Client: The target is ribosomal protein uL18 from Deinococcus radiodurans, with this sequence: ATATTIRRKLRTRRKVRTTTAASGRLRLSVYRSSKHIYAQIIDDSRGQTLAAASSAALKSGNKTDTAAAVGKALAAAAAEKGIKQVVFDRGSYKYHGRVKALADAAREGGLDF

The starting binder is an antibody Fv: VH: QVQLQESGPGLVKPSETLSLTCTVSGFSVSDYNWHWVRQAPGKGLEWLGVILKSGRTYYNTPFTSRLTISVDTSKNQFSLKLSSVTAADTAVYYCAREFEKPLDHWGQGTLVTVSS VL: EIVLTQSPDFQSVTPKEKVTITCRASQSVFFFLHWYQQKPDQSPKLLIKHASELESGIPSRFSGSGSGTDFTLTINSLEAEDAATYYCQQSLDSPSTFGQGTKLEIK

Folding the sequences together gives this model.
């Protein structure tokens, strides 16, 4: 990774850790493979996942549309459990493309972050 | 080629602390979550714990009072300490990398025997 | 803690046959279920991730299916080299857990 990427990763990691600890909020974590994008809502105090969604369970067109569908599915699963407020954890990914599409759709679906 | 290598004493006396190190090459230890898994002779796989990129750790319930997992970024290593060992802790110990949730790279494993 | 129960514990099989191994979780793990192969005196090797995604470099005769609580690993045309013990693993919750293993032996 480039020096810029490394610095961005370190800043993101610190911010997420601090915000999650201070608020006690649940964490929306995103990760992706070459084929699929995955998201989960985690209670870090217990190491437990409360809601999850993946592109592997969805039929869709391009990767951005698929990422949005995952965000929408995650928000629906969260709503069923009464979860509204989360801290978004994009990890080392830029807030762009598939990650942004998922986040935007999750917000449209009712998640607050 | 070989990405994860466990090292440490193969023989530990009862009541002492088992200490193992996993040396990581080809990857930065700060970029991933790292697991320890063990396997007693003739038995299945037993998950011990994980250290996340954030530094947070989770330990399997029976080990919460005896297990410590830590990272040394300067040496690109992570380690396991298991205190107050008994013969029941005799096993092959594996270190493993978590990538996208599953454990995609494993060390070769090291046998630790607990015997007086 | 989430318990994973595999079936069968042991199976003796003939080459070229289709083999299925099941893994049942005590509660939903969604798609956070992975399959590993362990040959004698070797480390486990990842085969299937997220219930159905084949790991790079793994032969296409291996496949996985299922979600929630019921999962299946399938070997469509068994090869002699597939003699090994197979484990499922859930990565949904801490503590992560493994199934007890299924040993396949070739006749």

Where do they meet?

Consultant: Mainly along the target's strands and adjoining loops. Numbering each chain sequentially, VL F30, F31 and F32 gather around target A52, VL H50 lies against target Y31 and Y38, and CDR-L3 hydrogen-bonds to target G47 and T49. VH reaches target Y31, Q40, the D44 loop and helical R13. All the structures and outcomes here are predictions, untested by experiment.

Client: What does VL H50→M do in the first round?

Consultant: It scores above the start and becomes the parent, the design on which further mutations are made. In CDR-L2, histidine touches target Y31 and Y38 and hydrogen-bonds to Y38. Methionine gives up that bond but keeps both contacts, and VL E53 now rests against Y38 too. A flexible, nonpolar side chain may fit these rings better.

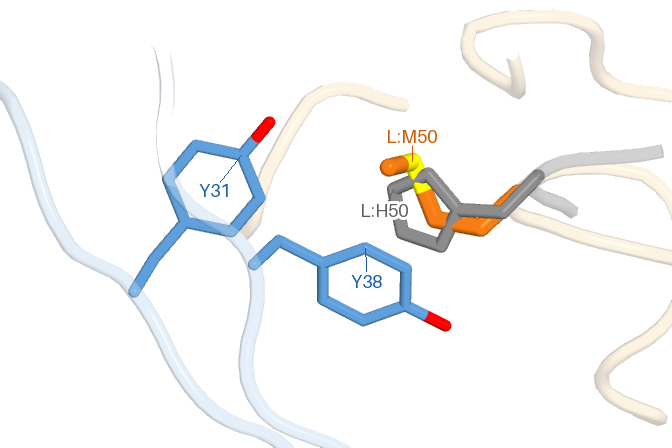
VL H50→M beside target Y31 and Y38, with the old side chain gray, the new one orange and target residues blue. Throughout, dashed lines are the polar contacts of just the one model drawn; the text follows the consensus of the predictions, so the two can differ.

Client: And VH Y58→T with VL F32→V and E53→Q?

Consultant: That ranks far worse. In the parent, VH Y58 hydrogen-bonds to the target's D44 backbone, VL F32 covers target Y31, Q40 and A52, and VL E53 hydrogen-bonds to target S33 and Y38. Shrinking two aromatics and removing a charge could undermine all three patches, but the variant cannot be placed reliably, so its contacts are unknown.

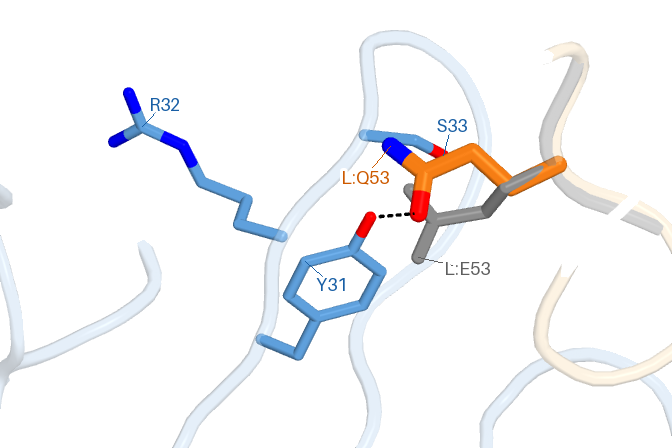
VL E53→Q with target Y31, R32 and S33, the parent overlaid on the new pose.

Client: What about VL M50→H, D93→S and S94→L?

Consultant: It scores far below the parent, with no dependable binding geometry. Besides undoing the methionine, it alters CDR-L3, where VL D93 hydrogen-bonds to the target's T49 backbone and VL S94 pairs backbones with target G47. Leucine might crowd that close approach, though the three effects cannot be separated.

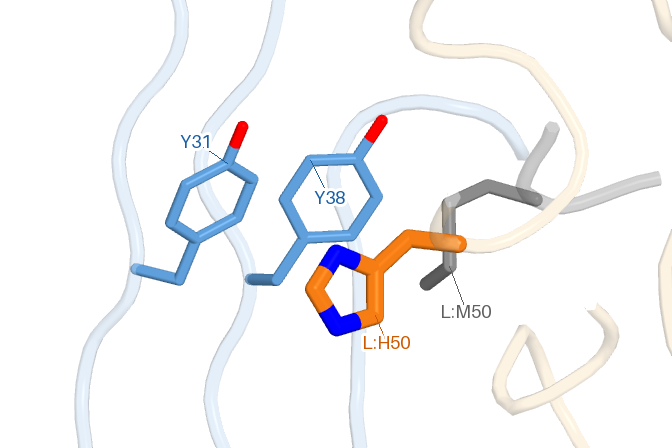
VL M50→H beside target Y31 and Y38.

Client: How does VH S54→N fare alone?

Consultant: It ranks about level, so the parent stays. This CDR-H2 serine has no consistent partner, whereas asparagine reaches target R17, and VH K53 gains contacts with target R13 and R17. Meanwhile VL F32 and M50 lose touch with target Y31, so gains and losses may cancel.

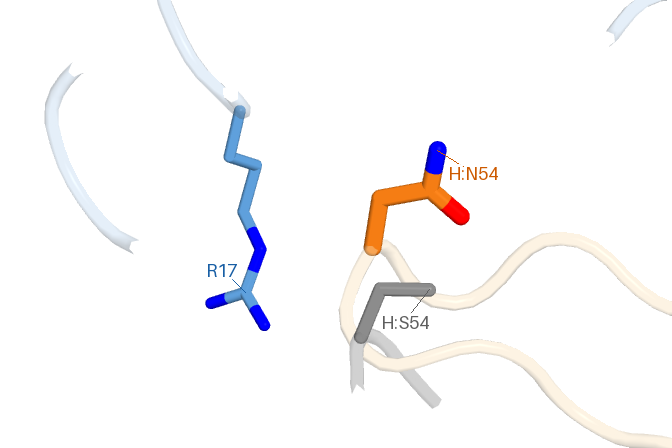
VH S54→N beside target R17.

Client: What happens with VH S30→D and R56→H plus VL D93→R?

Consultant: The modelled interaction gets much weaker. In the parent, VH S30 has no stable contact, VH R56 leans on target D44, and VL D93 meets target Q48 and T49. Removing a positive charge near D44 or reversing the charge in CDR-L3 could hurt, but the new arrangement is too uncertain to tell.

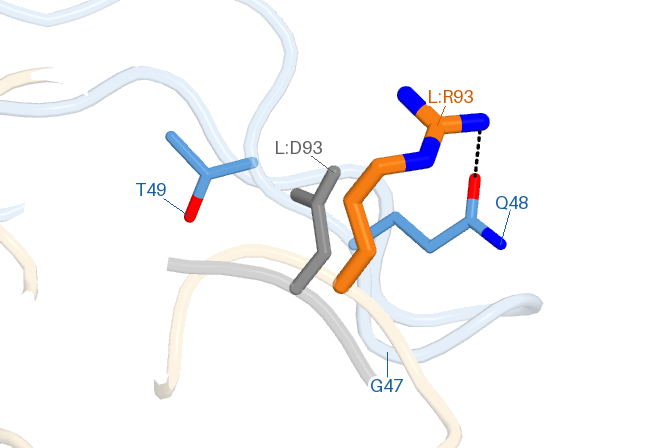
VL D93→R with target G47, Q48 and T49.

Client: And VH D31→Q with VL M50→Y and D93→S?

Consultant: This ranks better, and all three carry forward. VH residue 31 stays clear of the target either way. VL Y50 keeps the contacts with target Y31 and Y38, now ring against ring. VL S93 still touches target Q48 but loses the bond to T49. Elsewhere, VH F99 gains target Y31 and VH Y58 gains a bond to the target's G47 backbone, while VH K101 lets go of target Y31 and Q40. This round alone cannot assign the credit.

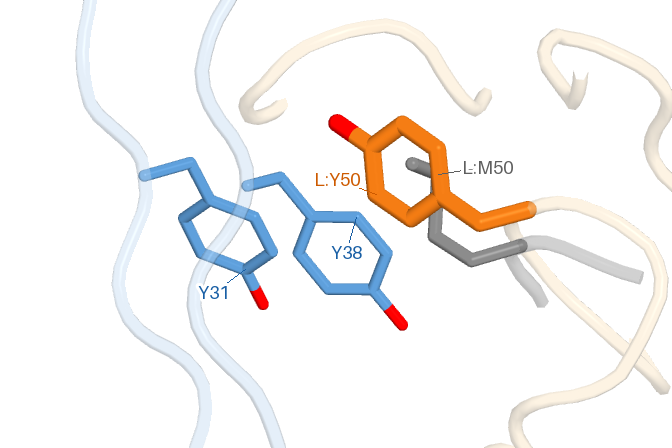
VL M50→Y beside target Y31 and Y38.

Client: What if we make just the reversion VH Q31→D?

Consultant: The ranking is essentially unchanged, and glutamine stays. Aspartate adds a contact with target L10, while VH K53 comes near the like-charged target K9 and R13. This suggests that the previous gain owes more to the VL mutations.

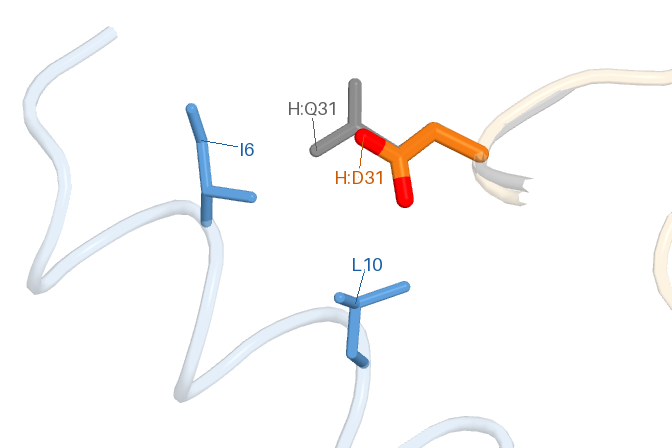
VH Q31→D with target I6 and L10, the parent overlaid on the new pose.

Client: And the reversion VL S93→D?

Consultant: It scores far below the parent. Serine rests against target Q48 and aspartate hydrogen-bonds to it, which hardly explains the drop. The cost may lie elsewhere: VH Y58 loses its bond to target D44, VH F99 and E100 leave target Y31, and VH K53 approaches target R13. In this background, serine is clearly preferred.

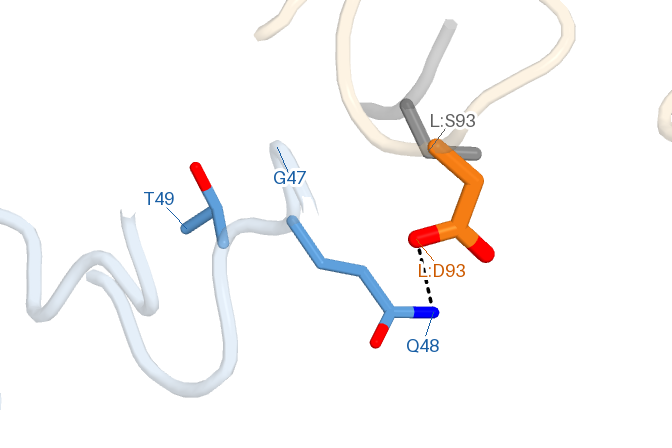
VL S93→D with target G47, Q48 and T49.

Client: What does VL Y50→H do?

Consultant: It makes the modelled interaction much weaker. Histidine still touches target Y31 and Y38, but VH F99 and VL K49 both lose their contacts with Y31. The larger tyrosine ring may organize this patch better. Histidine now trails both methionine and tyrosine in single-mutation comparisons.

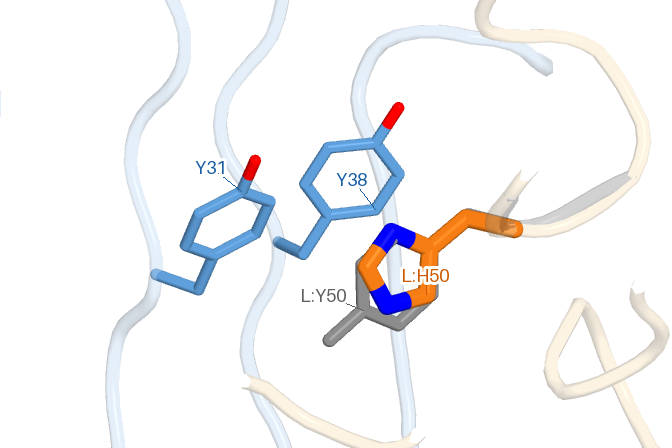
VL Y50→H with target Y31 and Y38, the parent overlaid on the new pose.

Client: How about VH Q31→D and K53→Y with VL Y50→M?

Consultant: The combination ranks far worse and yields no trustworthy placement. Neither VH residue has a regular partner in the parent, while VL Y50 sits against target Y31 and Y38. Losing that ring is a plausible cost, but the VH mutations could also contribute.

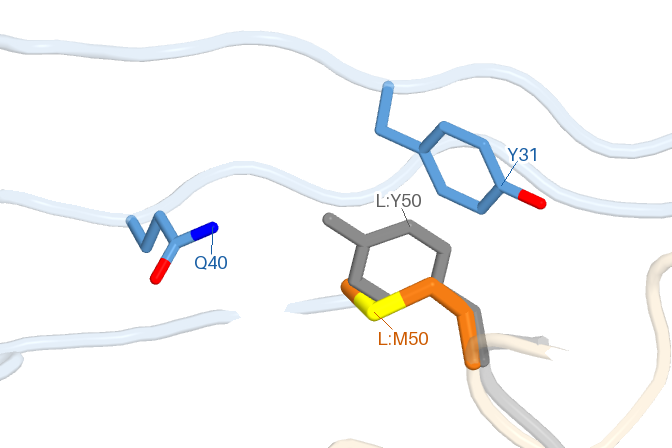
VL Y50→M with target Y31 and Q40, the parent overlaid on the new pose.

Client: And VH Q31→D and K53→Y with VL S93→D?

Consultant: That also scores far below the parent. The previously idle VH positions engage: D31 forms a salt bridge with target R14 and backbone hydrogen bonds to R13 and R17, and Y53 meets target R17 and D44. But the binder shifts, VL residue 93 leaves target Q48, and VH Y58 loses target D44 and G47. The new helix contacts apparently cannot repay those losses.

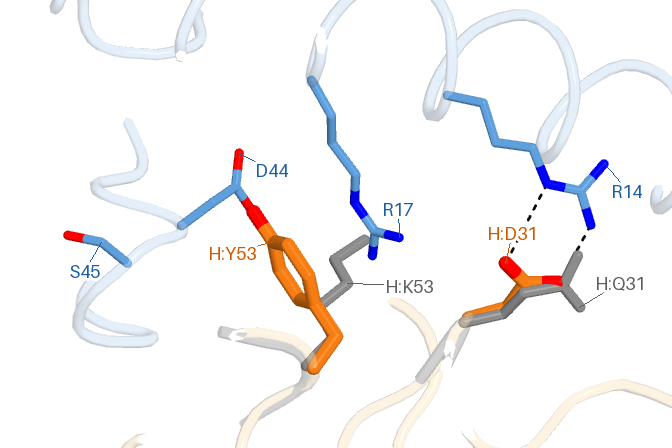
VH Q31→D and K53→Y with target R14, R17, D44 and S45, the parent overlaid on the new pose.

Client: What about VL F30→Q, E53→L and L92→Y?

Consultant: The modelled interaction becomes far weaker, and the new contacts cannot be read with confidence. In the parent, VL F30 covers target L50, A51 and A52, VL E53 hydrogen-bonds to target S33 and Y38, and VL L92 pairs backbones with target T49. Glutamine is less suited to a nonpolar patch, leucine's side chain cannot hydrogen-bond, and tyrosine adds bulk. Any of these could matter.

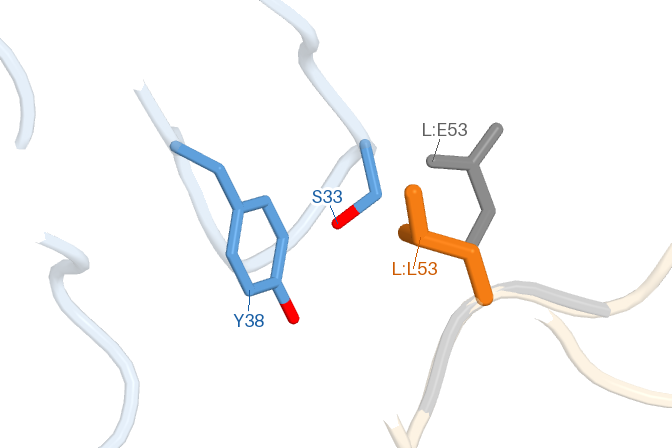
VL E53→L with target S33 and Y38, the parent overlaid on the new pose.

Client: And VH K53→Y with VL L92→K and S93→D?

Consultant: This ranks far better and becomes the parent. VH Y53 lies against target R13, where lysine had no lasting contact; an aromatic ring plausibly suits arginine better than another positive charge. VL K92 keeps the backbone pairing with target T49 and trades leucine's packing for another hydrogen bond to that backbone. VL D93 touches target Q48, as serine did. VH Q31 and S54 also engage target R13 and R17, respectively.

Both VH Y53 and VL D93 appear in much poorer designs, so context matters. VL K92 may be what accommodates them, but it is never tried alone.

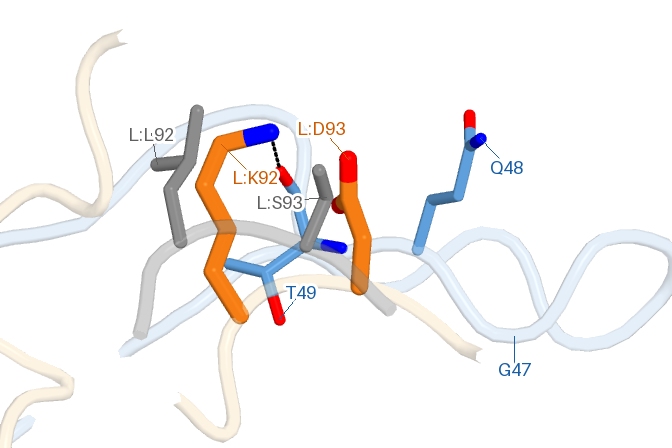
VL L92→K and S93→D with target G47, Q48 and T49.

Client: What does VL F32→L do?

Consultant: It scores below the parent, so phenylalanine stays. Leucine keeps target Q40 and T49 but misses A52, and VH F99 and E100 lose target Y31. The broader ring seems to fill this space better.

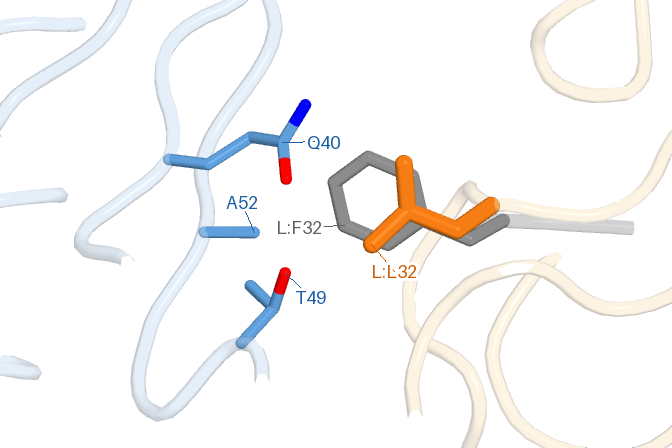
VL F32→L with target Q40, T49 and A52.

Client: Which design is best overall?

Consultant: The one carrying VH D31→Q and K53→Y with VL H50→Y and L92→K. It ranks far better than the start, and its interface is confidently predicted: VH: QVQLQESGPGLVKPSETLSLTCTVSGFSVSQYNWHWVRQAPGKGLEWLGVILYSGRTYYNTPFTSRLTISVDTSKNQFSLKLSSVTAADTAVYYCAREFEKPLDHWGQGTLVTVSS VL: EIVLTQSPDFQSVTPKEKVTITCRASQSVFFFLHWYQQKPDQSPKLLIKYASELESGIPSRFSGSGSGTDFTLTINSLEAEDAATYYCQQSKDSPSTFGQGTKLEIK

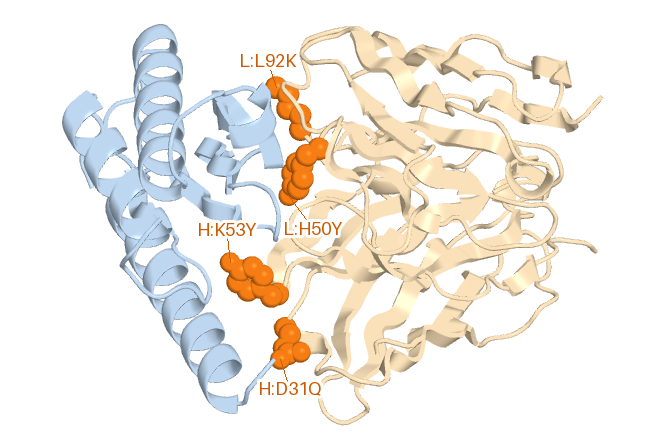
The whole final complex, target pale blue and binder pale orange, with side chains that differ from the start as orange spheres.

Client: So what does this target want from a binder?

Consultant: The predictions favor aromatic cover over its strands: VL F30, F31 and F32 around target A52, and VL Y50 against target Y31 and Y38. Hydrogen bonds frame that core, from VL E53 to target S33 and Y38, VH Y58 to target D44, and VL K92 and S94 to the target's T49 and G47 backbone. VH Y53 against target R13 is favored in combination with VL K92 and D93, while VH positions 31 and 54 tolerate the single polar swaps tried.

They disfavor histidine at VL 50, leucine at VL 32, and aspartate at VL 93 when VL has both Y50 and L92. Replacing VH Y58 or VL F30, E53 or S94 also looks risky, although that evidence comes only from combined mutations.